The target is a glutathione S-transferase domain-containing protein from Rhizobium.

Target sequence: MKPFAGAGRLAMIGQRLKDGYLFGDTFTTADALLYVMVRWVRDSGLKIPDRLIAYEERVEARPAVQRALCAEGLA

Starting minibinder: KKKEKETKEILEDLVELVQEFLADLKKGEVSKQDPESLFKLIARLVAKYKGNDEAPKVFKTAKAIAAAAKEDAAEN

A model of the two together, with the target as the first chain:
């Protein structure tokens, strides 16, 4: 039984990210999309694996991301 | 309830697209799967759910973050 069909995929994605980003230690535009997806999953009331919570924090620590979130009214 | 169900469907599709992107990255097909091509795939997904008003907002935010991150990376 899987209440959210994507839950297993999120866990696998988190394992692939470990302590970095999609392309390793380099943040890219692909990470912008992943970050927003993870944020949307969480905002929808769905569980996020701990590794993806840490990923959100890692991305949010970037000044450029903080600027973009402020401009969008999200920070 | 209908909005919540549609959001789950979108997120399931989105997560699948990301996982496929990661698999292609592992194969060494980086030029085919540059960060910009993932934007195009997700834009098509958002268009698929055109009655959903949350998806366009999320995509707009992603584009803003991507633009800011691109400038940051270019300076560093």
């Amino acid at each position: 039984m899987k209440p959210f069909a994507g839950a297993g995929r999120l866990a696998m994605i988190g394992q692939r990210l470990k302590d970095g980003y999609l392309f390793g230690d380099t943040f890219t535009t692909a990470d912008a999309l992943l970050y927003v997806m993870v944020r949307w999953v969480r905002d929808s009331g769905l569980k996020i694996p701990d590794r993806l919570i840490a990923y959100e924090e890692r991305v949010e620590a970037r000044p450029a991301v903080q600027r973009a979130l402020c401009a969008e009214g999200l920070a | 309830k209908k909005k919540e169900k549609e959001t789950k469907e979108i997120l399931e599709d989105l997560v699948e697209l990301v996982q496929e992107f990661l698999a292609d990255l592992k194969k060494g097909e980086v030029s085919k799967q540059d960060p910009e091509s993932l934007f195009k795939l997700i834009a098509r997904l958002v268009a698929k759910y055109k009655g959903n008003d949350e998806a366009p907002k999320v995509f707009k935010t992603a584009k803003a973050i991507a633009a800011a991150a691109k400038e940051d990376a270019a300076e560093n």

All structures and effects on binding described here are estimates from a structure prediction model, not measurements.

The first mutant is F39Y/E54L, made on the starting design as the template. Binder F39, in helix 2, packs against target T29 and L33, and E54, in helix 3, against target W40. With these swaps, predicted binding gets worse. L54 still meets W40, but Y39 has no stable contact, perhaps because its hydroxyl is poorly suited to the nonpolar surface around L33.

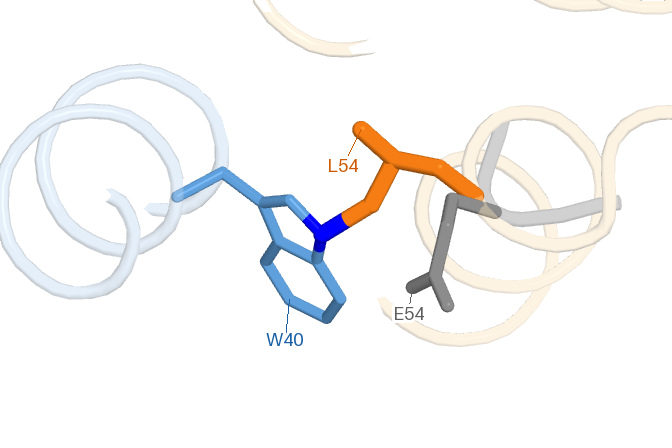
E54L beside target W40, with the old side chain in gray, the new one in orange and target residues in blue. Each close-up shows one of several predicted models, with close polar atoms joined by dashes; a bond that most other predictions lack is treated as absent in the text.

L11M/L22Y alters helix 1, where binder L11 rests on target F4, W40 and V41, and binder L22 on target I13, R16 and L22, with a backbone hydrogen bond to R16. The mutant is predicted to bind far less avidly. The model cannot place it on the target with confidence. Tyrosine may be too bulky for its site, but no reliable contacts are available to test that idea.

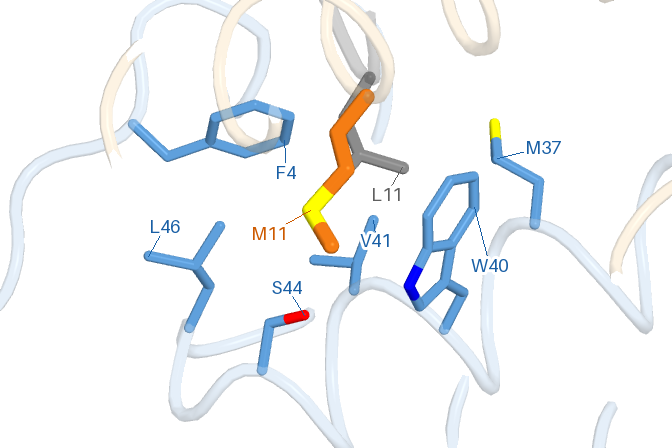
L11M with target F4, M37, W40 and V41.

In L25Q/A62S/D72H, the original L25 touches target F23, A62 touches target L33 and V36, and D72 lies against target A64 while forming a salt bridge with R62. In terms of predicted binding, this mutant is inferior to the template. Q25 only grazes F23, S62 loses V36, and H72 gives up the salt bridge. Making nonpolar contacts polar and removing a paired charge could both contribute.

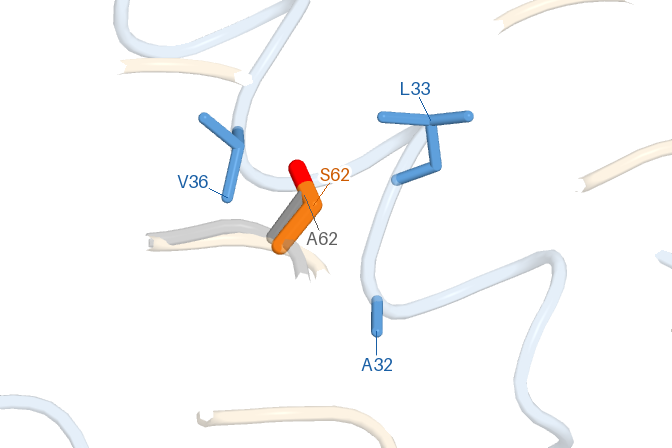
A62S with target A32, L33 and V36.

L22I/A69V/D72E replaces binder L22, which contacts target I13, R16 and L22; A69, which contacts target F27; and D72, the partner of target R62. Here, computed binding gets better, and the mutant becomes the template. All the new side chains keep those partners, although the backbone hydrogen bond to R16 disappears. Valine may cover F27 more fully and glutamate may reach R62 more easily, but the contacts alone do not explain the gain.

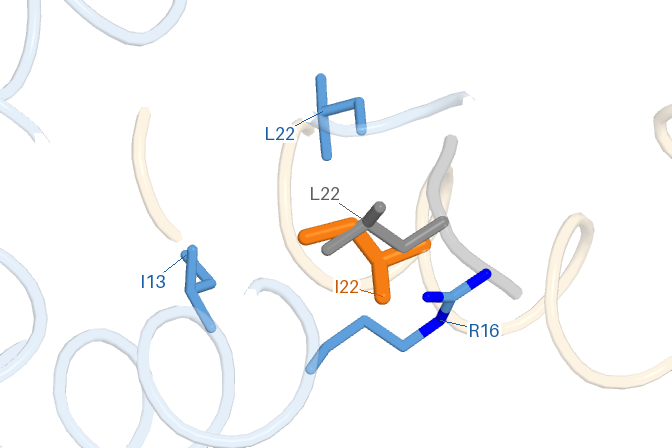
L22I with target I13, R16 and L22.

L11M/E16D acts on helix 1, where binder L11 contacts target F4, W40 and V41 and E16 lies against target R9. With this pair, the binder is expected to bind less avidly. M11 retains the leucine's partners and D16 forms a salt bridge with R9, so the cause is not obvious, though binder K8 loses a hydrogen bond to the backbone of target K2. Both L11M mutants fare poorly, possibly because flexible methionine fits less snugly than leucine.

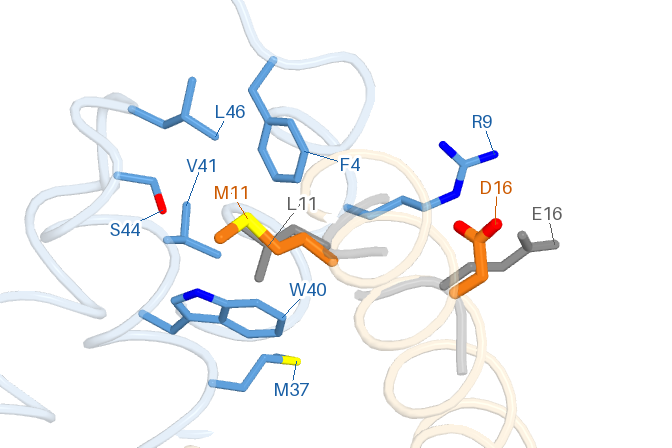
L11M/E16D with target F4, R9, W40 and V41.

The next mutant is V18L/L25M/I42L. In the template, V18 touches target M37, L25 touches target L22 and F23, and I42 touches target L33. For modelled binding, the mutant is superior to the template and replaces it. L18 spreads across target A30, L33, L34 and M37, and M25 meets F23 and A30, while L42 makes little contact. Binder I22 shifts from I13 and R16 toward F23. Fuller coverage of this nonpolar patch is a plausible reason, though no swap is tested alone.

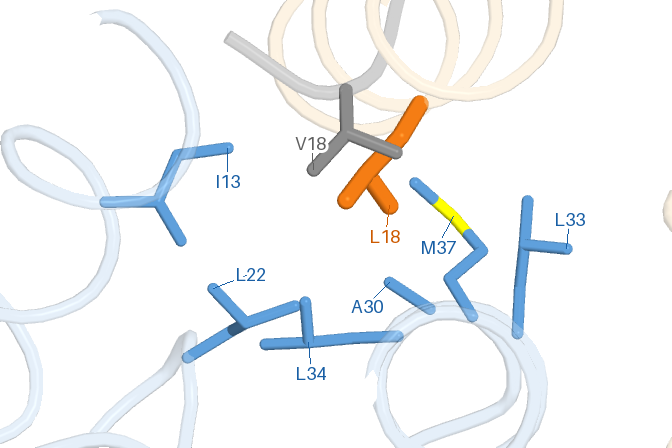
V18L with target A30, L33, L34 and M37.

K8D/Q19W/Q33H changes binder K8 and Q19, which lie against target L46 and R9 respectively, and the loop residue Q33, which hydrogen-bonds to the backbone of target F27. Predicted binding gets much worse. D8 and H33 hold no lasting contact, W19 merely brushes R9 and I13, and binder E12 loses its hydrogen bond to target A5. Aspartate probably cannot replace the long aliphatic stem that lysine lays against L46.

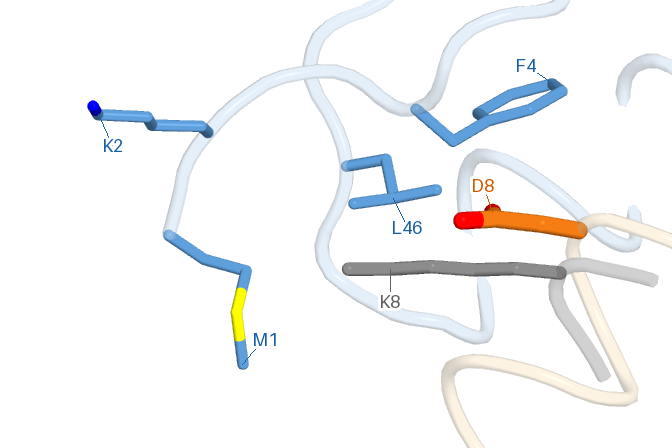
K8D with target M1, K2, F4 and L46.

K8D/Q33H makes the same swaps at the contacts with target L46 and F27, leaving binder Q19 intact. This mutant may well bind less avidly than the template, according to the model. The binder shifts, bringing helix 2 onto target A30, L34 and M37 while binder T7 and L11 leave target W40. D8 and H33 make only marginal contact, which may loosen the original pose. The smaller penalty suggests that Q19W adds harm of its own in the preceding mutant.

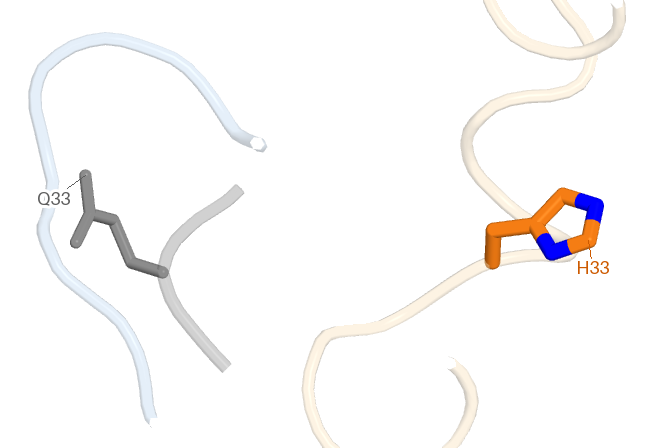
Q33H, with the old binder laid onto the new pose and no target residue close enough to draw.

In E12G/K32V/I65N, binder E12 initially contacts target F4 and hydrogen-bonds to the A5 backbone. K32, in the loop, touches target F23 and T28 and bonds through its backbone to T29, while I65 sits among target F27, A32, Y35 and V65. In predicted binding, the mutant is far inferior to the template. G12 loses its contacts, V32 keeps the T29 bonds but leaves F23, and N65 loses F27 and V65. Glycine may also destabilize helix 1, and asparagine is a poor chemical match for a hydrophobic pocket.

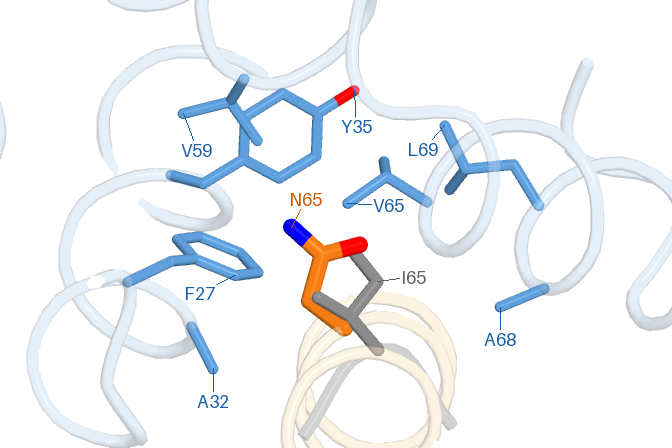
I65N with target F27, A32, Y35 and V65.

L18V/K26I/K32N replaces binder L18, which spans target A30, L33, L34 and M37; K26, which touches target F23; and K32, which contacts target F23, T28 and T29. Computed binding stays about where it was, and the template is retained. V18 keeps only L33 and M37, I26 moves to target R16, and N32 keeps only F23. A new salt bridge from binder E16 to target R9, and renewed contact between binder I22 and target I13, may offset these losses.

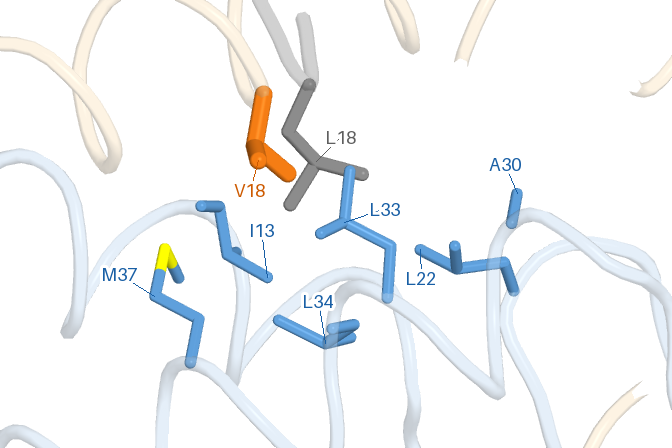
L18V with target A30, L33, L34 and M37.

A55V/K60R lies in helix 3, where binder A55 skims target W40 and K60 forms a salt bridge with target E72. With these swaps, the binder is predicted to bind more avidly, and the mutant becomes the template. V55 remains peripheral and R60 keeps the bridge, so the local contacts explain little. Elsewhere, binder F21 gains target L33, and binder D34 and L38 engage target T29, while Q33 loses its hydrogen bond. The binder may simply seat better overall.

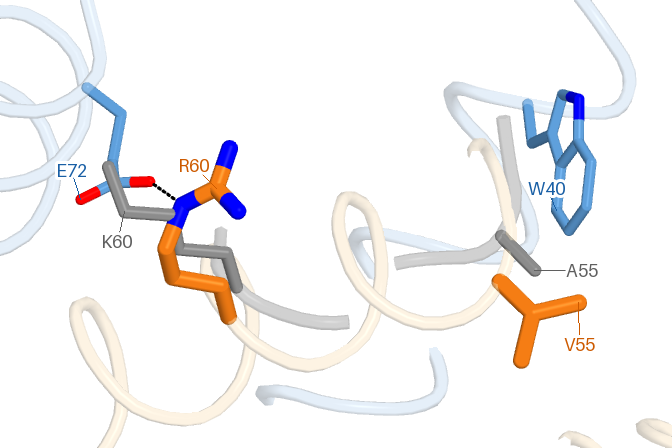
A55V/K60R with target W40 and E72.

V58W/E72W replaces binder V58, which packs against target V36 and W40, and binder E72, which pairs with target R62 and touches A64. In terms of expected binding, the mutant falls far below the template. W58 extends to target R39 and D43, but W72 loses the salt bridge and scarcely reaches R62. The recently gained contacts of binder F21, D34 and L38 also vanish. The missing charge, or displacement by the bulky rings, probably outweighs the added surface.

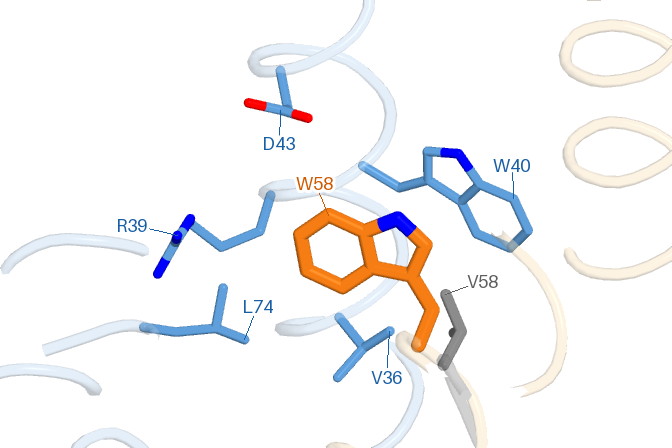
V58W with target V36, R39, W40 and D43.

In E4R/V15F/Q33H, binder E4 starts with no consistent contact, V15 lies on target R9, L10 and M37, and Q33 now only skirts target residues 26 to 29. Predicted binding is essentially unchanged, so the template stays. F15 trades R9 for target I13 and V41, while R4 and H33 remain marginal. The ring seems to be accommodated, but binder L18 and F21 both lose target L33, which may cancel any benefit.

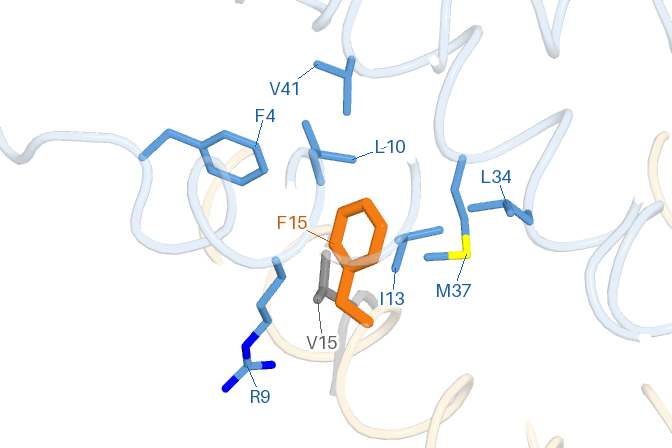
V15F with target R9, L10, I13, M37 and V41.

E4R/V15F/K26E again changes the unengaged binder E4 and V15, on target R9, L10 and M37, along with K26, which touches target F23 close to the like-charged R16. The mutant is expected to bind about as before and is not carried forward. E26 forms a salt bridge with R16, F15 also reaches target F4, and R4 stays free. These gains may be balanced by binder F21 and F59 leaving target L33 and A62 leaving target V36.

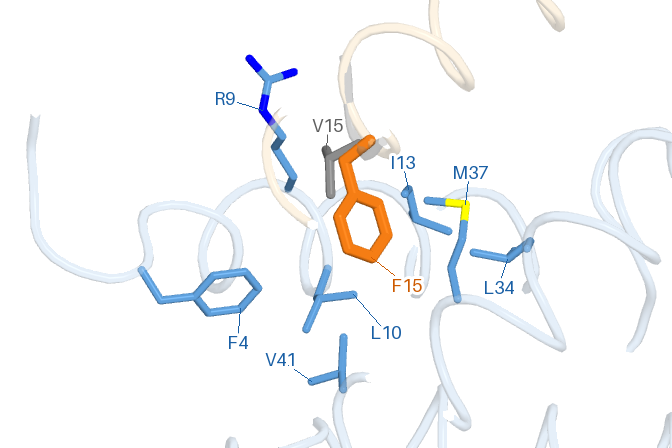
V15F with target F4, L10, I13, M37 and V41.

E12D/A62V alters binder E12, which contacts target F4 and bonds to the A5 backbone, and A62, which faces target A32 and V36. For predicted binding, the mutant is inferior to the template. The shorter D12 gives up F4 and A5 for a hydrogen bond to the backbone of target G6. V62 adds target L33, but binder F21 loses that residue and M25 loses target T29 and A30, suggesting that valine may crowd the interface.

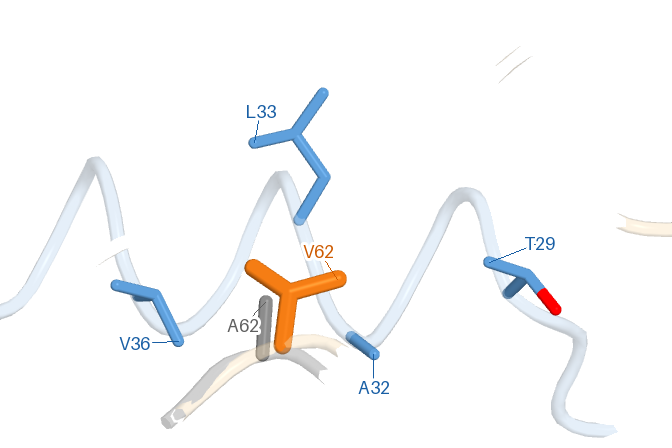
A62V with target T29, A32, L33 and V36.

E4R/V58A/I65A combines the swap at the unengaged binder E4 with swaps at V58, on target V36 and W40, and I65, among target F27, A32, Y35, V65 and A68. Modelled binding gets worse. R4 again finds no partner, A58 keeps only W40, and A65 keeps only A32. Alanine likely leaves hydrophobic space unfilled beneath helix 3.

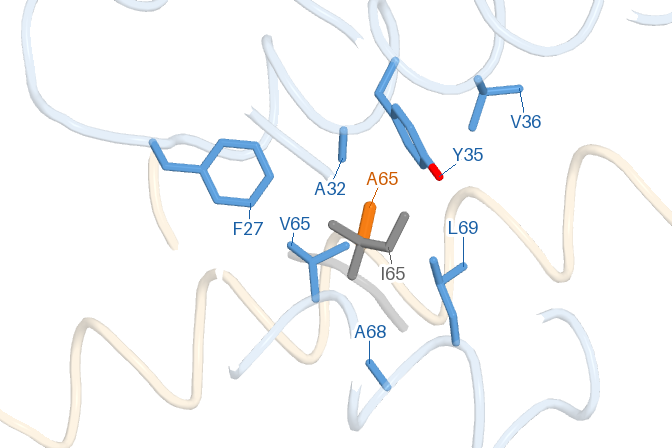
I65A with target F27, A32, Y35, V65 and A68.

In K32L/A62V, binder K32 starts against target F23 and T28, with backbone hydrogen bonds to T29, and A62 against target A32 and V36. With this pair, the binder is predicted to bind less avidly. L32 comes away from the target, and V62 again adds target L33 as binder F21 loses it. Both the detached loop and crowding at position 62 may contribute.

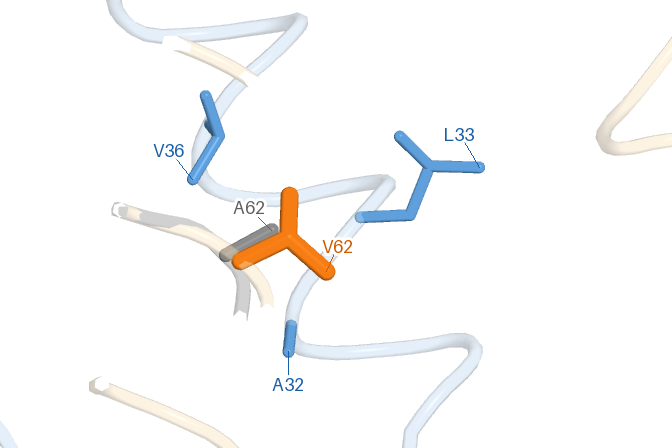
A62V with target A32, L33 and V36.

The best design is the last template, which carries L22I/A69V/D72E, V18L/L25M/I42L and A55V/K60R. It has a confidently modelled interface and is predicted to bind far better than the starting design.

Final sequence: KKKEKETKEILEDLVELLQEFIADMKKGEVSKQDPESLFKLLARLVAKYKGNDEVPKVFRTAKAIAAAVKEEAAEN

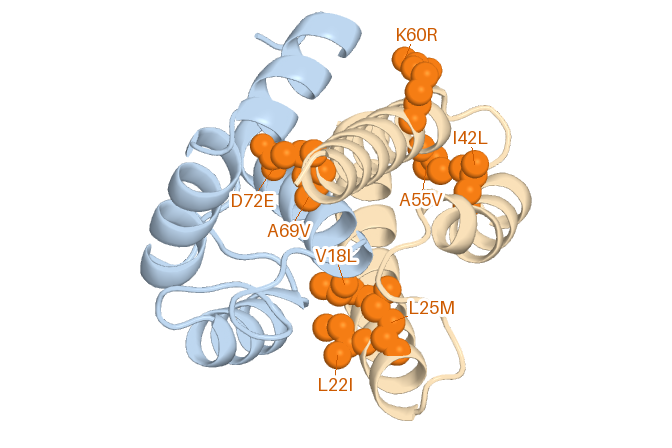
The final complex, with the target in pale blue, the binder in pale orange and side chains that differ from the start as orange spheres.

The predictions favor a broad hydrophobic face of mostly medium-sized side chains, although swaps made in groups leave individual contributions uncertain. In helix 1, binder L11, L14, V15 and L18 cover target L10, L33, L34, M37, W40 and V41, while F21, I22 and M25 cover the area around target F23 and A30. Position 15 appears to tolerate phenylalanine, and position 18 valine. In helix 3, the predictions favor valine at 58 against target V36 and W40, a small alanine at 62, isoleucine at 65 in the pocket by target F27 and Y35, and valine at 69 against F27.

Around this core, the favored design keeps long side chains at binder K8 and E12, loop backbone bonds to target T29, a positive residue at 60 for target E72, and an acidic residue at 72 for target R62. The predictions argue against mutants that put polar groups on the hydrophobic face, shorten positions 8, 12, 58 or 65, enlarge position 62, remove the charge at 72, or introduce large aromatics at 19, 22 or 58. Extra contacts at one site offer no predicted advantage when packing is lost elsewhere.